# Mutating a minibinder against a Brachyspira EIIA protein

The starting design is a 66-residue minibinder that lays its third helix across the ascorbate-specific PTS system EIIA component from Brachyspira, with its second helix touching a target loop. All structures and binding outcomes here are computed, and none has been measured.

Target sequence: MIDPIELSLSKNLYKANIKSKNWQDALRETAEILEANNCITKNYVEKIIEDSFKLNFYYVIGENIAIPHTSPEFGAIKTSIAITTSKNGIYFENHEFNPVKVIFMISVLKTDDHIDFIMKIADILQNRDFIYNLSNCMNDNELKNVLSNHIKN

Starting design: MLELLKAIIKAYEEAGGEDNPQYKIYKEVADELENSGDEEIENIGYALLIDYAILEAIKYLRKKRQ

Modelled complex:
């Protein structure tokens, strides 16, 4: 139903080339975008961080990619996505897929539309050229252009 | 929740995927949920179902393009 990239672009849910000191701060910085837009509570991201070691960073799922998420019961308000990038990379401890260069923080409500949203997320994640272009953005203007060009195609 | 996680675990075992890191995570949470019906653990299980759904969707899309 709704395209995650259109959602991120139209609501300015993105930030390029974050300079976070560690993965916890990278997640918090990404979450602040969604918090400021009433998409999640602070508890949502803190629960992801709290569970990271115990669940072996389940959301780091491929080379250079993280999809931080948890149950909407821990603080999702709207189905949403925030996209942040780090050209130098964020290290999630000694994970085999480090460094993470693109973070897709998602919140998915338990409504019937979540399957379509998930399928569109999967399509984004398998697009290696798109991930590469996102990962190399130096600033928000470049990131906005990469997102806009993706929608045109 | 426990029954859904058990079904996922069985699917990995039938496909010979026990070495997959995701399998180990799912199995650990299923074991914990079996020992405790705690609502917090159920919600952690739901987060893992979302994770699984995304991974399966990626696999599906890759096969469809072949």
């Amino acid at each position: 139903m709704i395209d995650p990239i259109e959602l991120s672009l139209s609501k300015n849910l993105y930030k390029a080339n974050i300079k976070s000191k560690n993965w916890q701060d990278a997640l918090r910085e990404t979450a602040e975008i969604l918090e400021a837009n009433n998409c999640i509570t602070k508890n949502y991201v803190e629960k992801i961080i709290e569970d990271s070691f115990k669940l072996n960073f389940y959301y780091v799922i491929g080379e250079n990619i993280a999809i931080p998420h948890t149950s909407p019961e821990f603080g999702a308000i709207k189905t949403s996505i925030a996209i942040t990038t780090s050209k130098n990379g964020i290290y999630f401890e000694n994970h085999e897929f480090n460094p993470v260069k693109v973070i897709f923080m998602i919140s998915v409500l338990k409504t019937d539309d979540h399957i379509d949203f998930i399928m569109k997320i999967a399509d984004i994640l398998q697009n290696r050229d798109f991930i590469y272009n996102l990962s190399n953005c130096m600033n928000d203007n470049e990131l906005k252009n990469v997102l806009s060009n993706h929608i045109k195609n | 929740m426990l029954e859904l996680l058990k079904a996922i675990i069985k699917a990995y075992e039938e496909a010979g995927g026990e070495d997959n890191p995701q399998y180990k995570i799912y199995k650990e949470v299923a074991d914990e949920l079996e020992n405790s019906g705690d609502e917090e653990i159920e919600n952690i299980g739901y987060a893992l179902l979302i994770d699984y759904a995304i991974l399966e969707a990626i696999k599906y899309l890759r096969k469809k393009r072949q």

Mutations are always in the binder. Each variant is made from the parent sequence, meaning the best design so far, which stays the same unless a replacement is stated.

## I54->N + L55->Y

In helix 3, I54 rests against target I67 and I118, and L55 against target I61. What do asparagine and tyrosine do here?

Computed binding falls sharply, and no reliable pose emerges. These greasy partners probably suit neither a polar amide nor a bulky ring, though either mutation could be responsible.

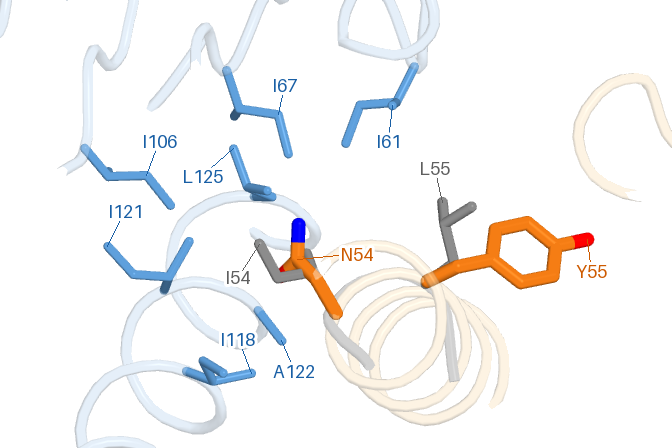
I54->N + L55->Y overlaid on the parent pose near target I61, I67 and I118, with old side chains gray, new ones orange and target residues blue. The close-ups each come from a single predicted structure, whose polar contacts are dashed; the text goes by what most predictions agree on, which may be fewer bonds.

## Q22->E

Q22, in helix 2, only grazes target Y58. Does a negative charge matter here?

The predicted loss is large, with no dependable placement. Glutamate may be costly to shield from water beside the aromatic ring.

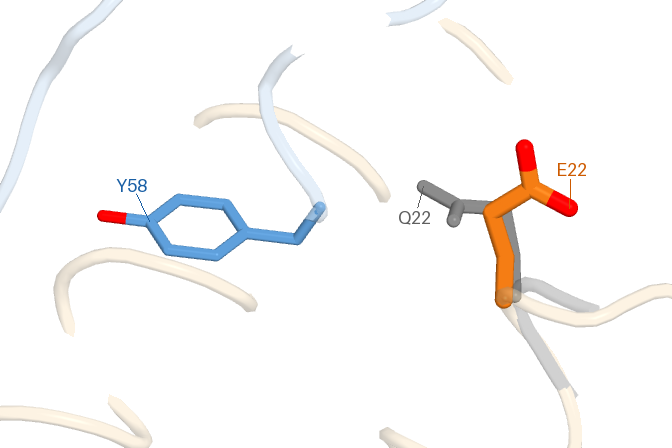
Q22->E overlaid on the parent pose beside target Y58.

## I58->E + L61->T

Late in helix 3, I58 meets target A122 and L125, while L61 meets target M119, A122 and D123. How do polar replacements fare?

The calculation strongly disfavors them and cannot place the binder confidently. This largely nonpolar patch likely needs hydrophobic cover.

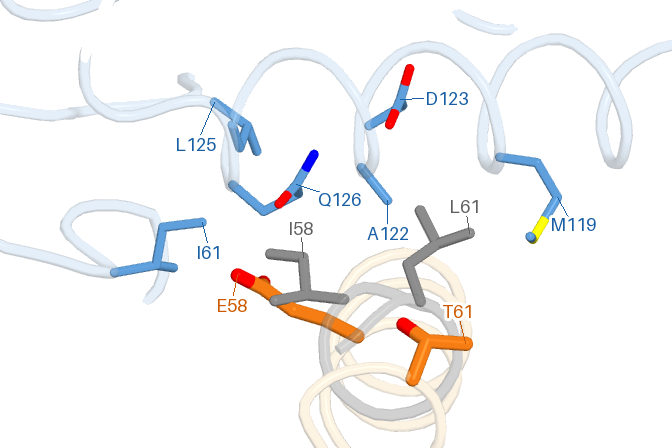
I58->E + L61->T overlaid on the parent pose near target M119, A122 and L125.

## I44->Q + I58->M

In helix 3, I44 touches target L55 and F74, and I58 touches target A122 and L125. What follows from replacing both?

Predicted affinity increases, and this variant becomes the parent sequence. Q44 hydrogen-bonds to target D51 and K54 while still touching target L55. M58 keeps the old partners and reaches target Q126. Either the polar pairing or methionine's flexible reach could explain the gain.

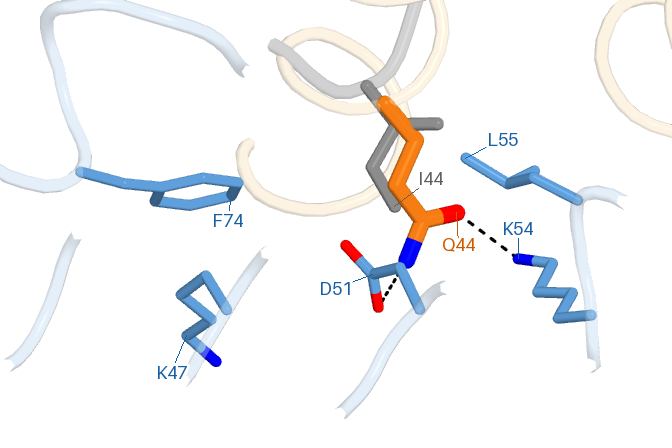
I44->Q among target D51, K54, L55 and F74.

## N43->D

N43, in helix 3, hydrogen-bonds to target S71 and lies against target E73 and F74. Can aspartate stand in?

It is predicted to be very harmful. The hydrogen bond survives, but contact with target E73 disappears, plausibly through charge repulsion. Binder D51 also loses its backbone hydrogen bond with target H69.

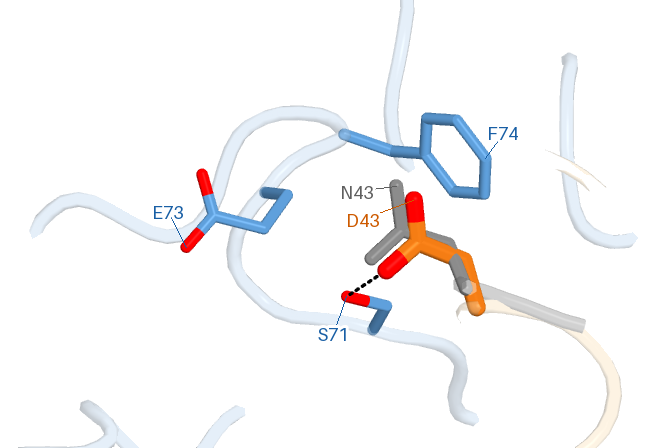
N43->D beside target S71, E73 and F74.

## A47->P + M58->I

A47, within helix 3, touches target Y58 and T70 and shares a backbone hydrogen bond with target H69. M58 contacts target A122, L125 and Q126. What do proline and isoleucine bring?

Computed binding drops steeply, leaving no trustworthy pose. Because the starting design accommodated I58, helix distortion by proline is the likelier cause.

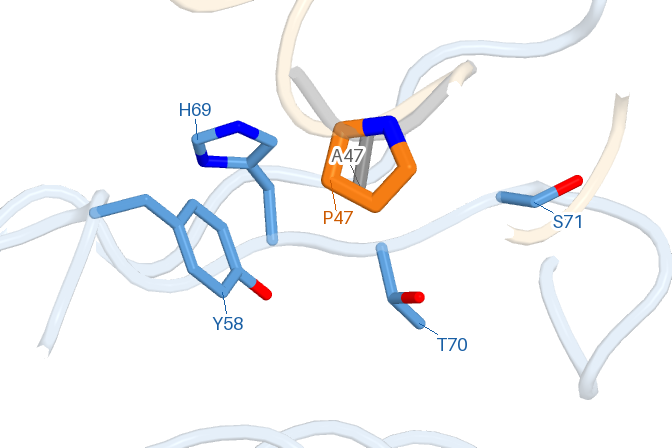
A47->P near target Y58, H69 and T70.

## Y46->H + M58->Q

Y46, in helix 3, leans on target S71, P72 and K110, and M58 on target A122, L125 and Q126. How do histidine and glutamine compare?

Predicted affinity decreases. H46 no longer reaches target K110, and Q58 leaves target L125, though it has a backbone hydrogen bond with target Q126. Reduced packing at either site may be responsible.

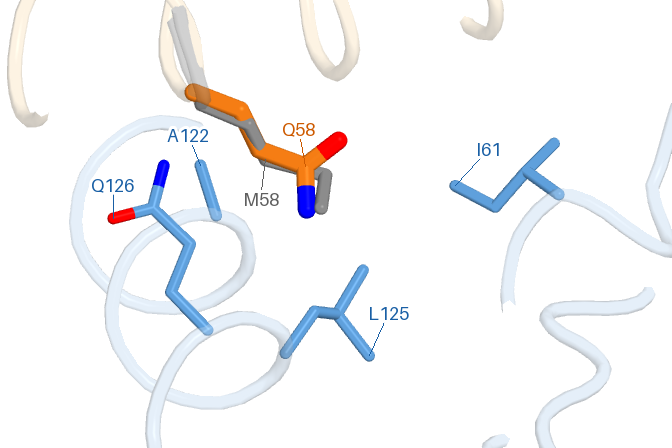
M58->Q near target A122, L125 and Q126.

## E39->K

E39, in helix 3, has no consistent target partner. What does reversing its charge do?

The mutation is predicted to be harmless, but is not kept. K39 also lacks a steady contact, which probably explains the indifference.

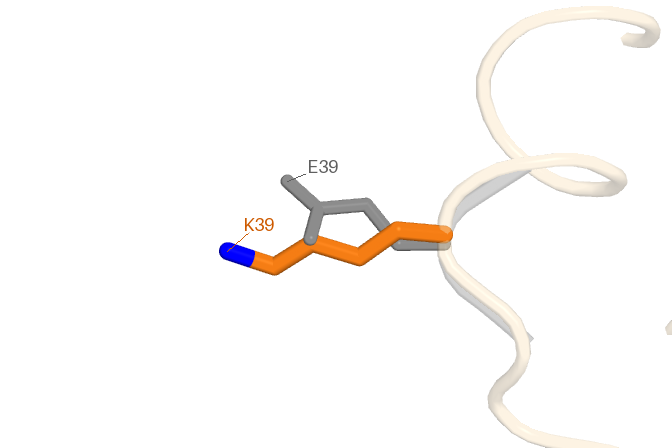
E39->K, with no target residue close enough to draw.

## E40->V + R62->L

In helix 3, E40 forms a salt bridge with target K47, touches target F74 and lies near target E50. R62 hydrogen-bonds to target Q126. What if both become hydrophobic?

A large predicted loss follows, and the pose becomes uncertain. Neither new side chain can make those polar links, which may help position the helix.

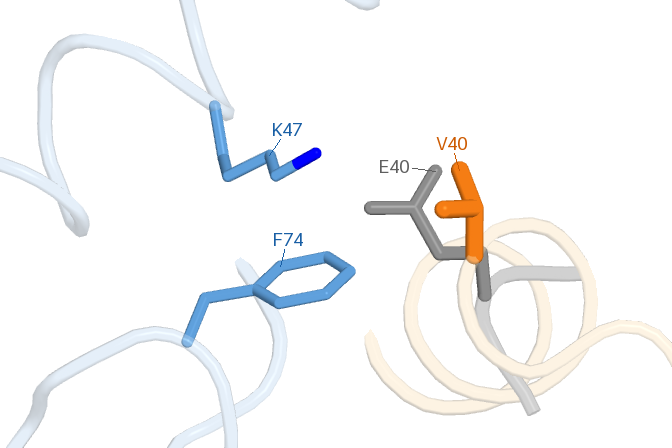
E40->V overlaid on the parent pose near target K47 and F74.

## N43->K + D51->K

N43 hydrogen-bonds to target S71, while binder D51, midway along helix 3, sits against target Y58 and H69. How are two lysines received?

They are strongly disfavored by the calculation. K43 loses target E73, K51 trades target H69 for target I61, and helix 2 loses contacts. The long side chains may unsettle the binder's seating.

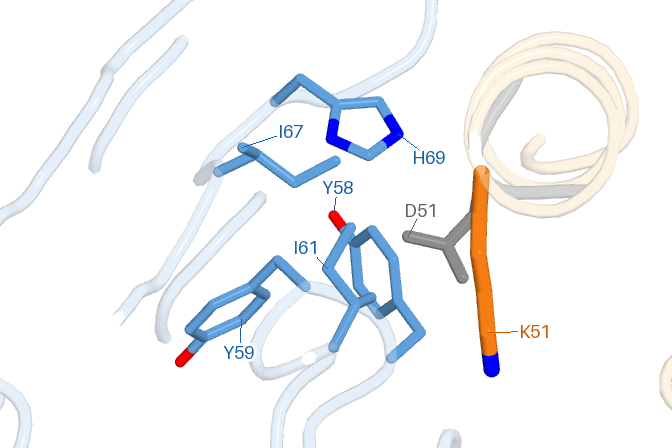
D51->K among target Y58, I61 and H69.

## N43->Q + Q44->F

N43 hydrogen-bonds to target S71, and Q44 to target D51 and K54. What happens with larger side chains?

Computed binding goes far down. Q43 hydrogen-bonds to target S71 and K110, but F44 cannot retain glutamine's bonds, and binder E32 loses its salt bridge to target K54. Those losses probably outweigh the additions.

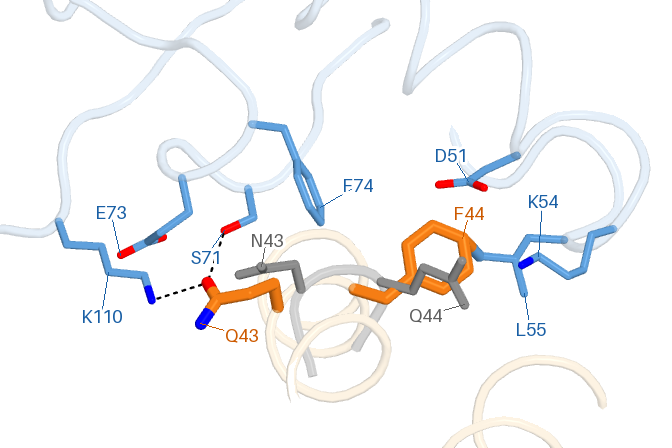
N43->Q + Q44->F near target D51, K54, S71 and K110.

## Q22->M

Q22 makes only glancing contact with target Y58. What does methionine do there?

It is predicted to be helpful and joins the parent sequence. M22 settles against target Y58, suggesting that this ring prefers a flexible nonpolar neighbor to glutamine or glutamate.

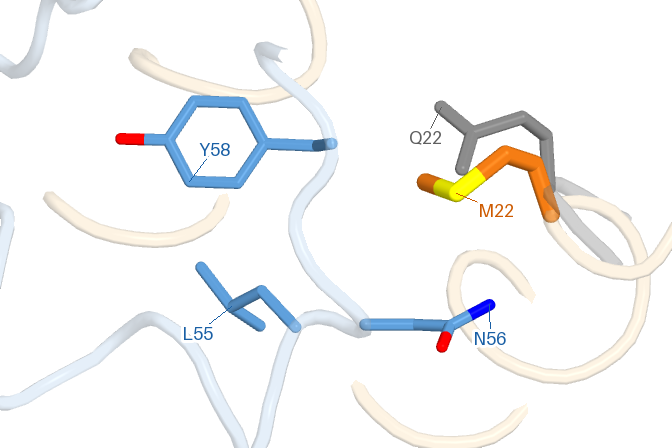
Q22->M near target L55, N56 and Y58.

## E40->F + Q44->K

E40 pairs with target K47 but lies near acidic target E50 and D51. Q44 bonds to target D51 and K54. Do phenylalanine and lysine suit this mixed surface?

Predicted affinity decreases greatly. F40 touches target F74 without the salt bridge, while K44 loses the hydrogen bonds and sits near positive target K54. Lost pairing and repulsion may both contribute.

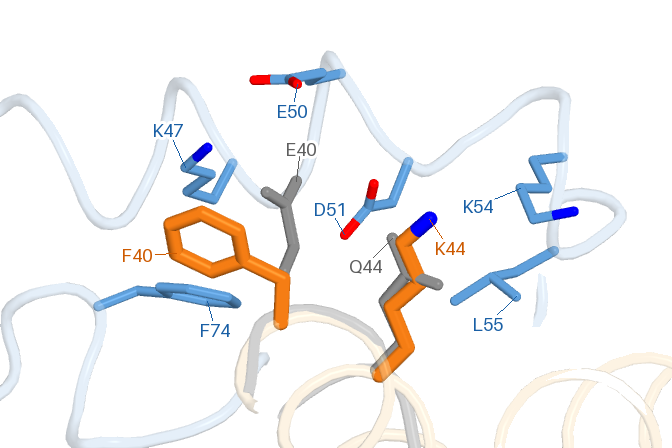
E40->F + Q44->K near target K47, D51, K54 and F74.

## I25->V + R65->G

I25, in helix 2, contacts target L55 and N56, while R65, near the binder's end, brushes target Q126. Does trimming them matter?

Computed binding is essentially unchanged, and the parent sequence stays. V25 retains target L55 and G65 has no lasting contact, so the lost interactions seem minor.

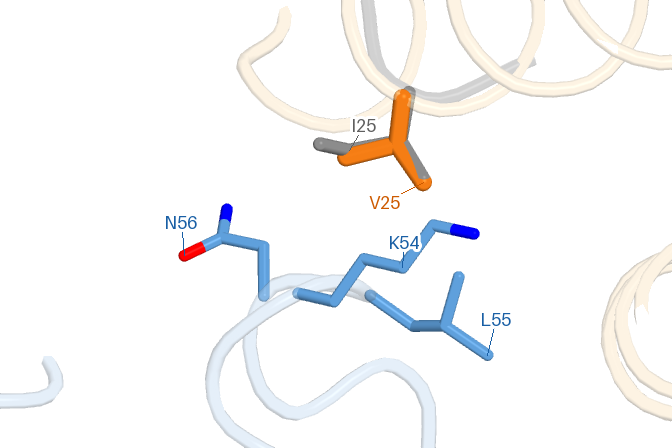
I25->V near target K54, L55 and N56.

## I41->S + R65->A

I41, early in helix 3, skims target K54, and R65 skims target Q126. What comes of shrinking this pair?

The predicted loss is severe, with no convincing pose. Such faint contacts do not explain it. Since glycine was tolerated at position 65, suspicion falls on I41->S, which might weaken the binder's own fold.

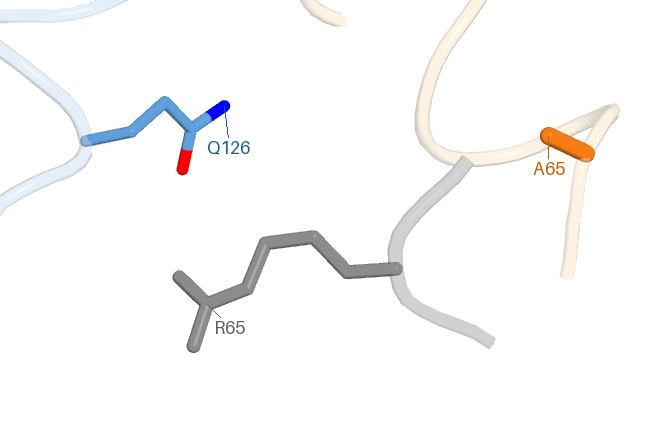
R65->A overlaid on the parent pose beside target Q126.

## N43->D

N43 still engages target S71, E73 and F74. How does aspartate fare with M22 present?

Again it is predicted to be very harmful, this time without a reliable pose. Repulsion from target E73 remains a plausible reason.

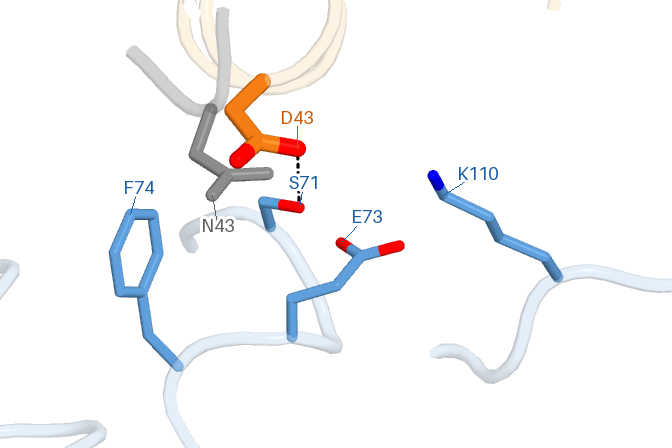
N43->D near target S71, E73, F74 and K110.

## V29->L

V29, in helix 2, scarcely reaches target L55. What does a longer side chain change?

Predicted affinity holds about level, and the mutation is not kept. L29 merely brushes target K54, suggesting a peripheral position.

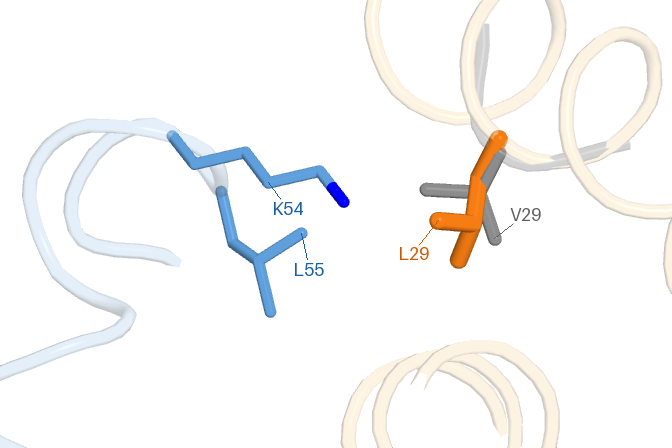
V29->L beside target K54 and L55.

## E39->K

E39 still lacks a regular target contact. What does lysine do in the current parent sequence?

Computed binding hardly moves, probably because K39 also finds no steady partner. E39 stays.

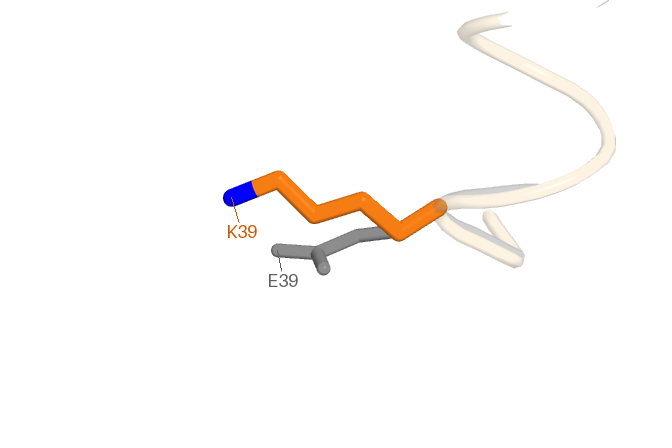
E39->K, with no target residue within drawing range.

## The final design: Q22->M + I44->Q + I58->M

The best design carries these three mutations, with a confidently modelled interface and a large predicted gain over the start.

Final sequence: MLELLKAIIKAYEEAGGEDNPMYKIYKEVADELENSGDEEIENQGYALLIDYAILEAMKYLRKKRQ

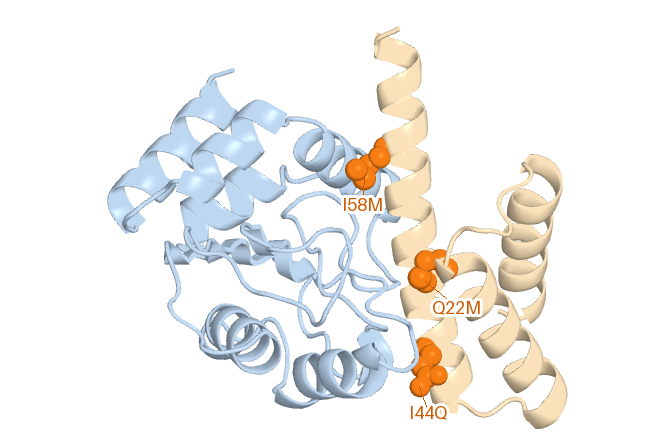
The final complex, with the target pale blue, the binder pale orange and side chains that differ from the start as orange spheres.

## What this target wants

The predictions favor a helix with a hydrophobic stretch, where binder I54, L55, M58 and L61 cover target I61, I67 and the helix running through target I118 to L125. Every variant that put a polar residue there lost predicted affinity, though each carried two mutations. Nearer the middle, the models place aromatic Y46 against target P72 and K110, and small A47 and acidic D51 against target Y58 and H69.

Earlier in that helix, they favor matched polar groups: an acid at binder position 40 for target K47, asparagine at 43 for target S71, and glutamine at 44 for target D51 and K54. On helix 2, methionine at 22 against target Y58 gives the only predicted gain traced to a single mutation.

Binder positions 25, 29, 39 and 65 appear more forgiving. The calculations argue directly against acids at 22 and 43 and, less directly, against proline at 47, serine at 41, lysine at 51 and giving up the polar links at 40 and 44.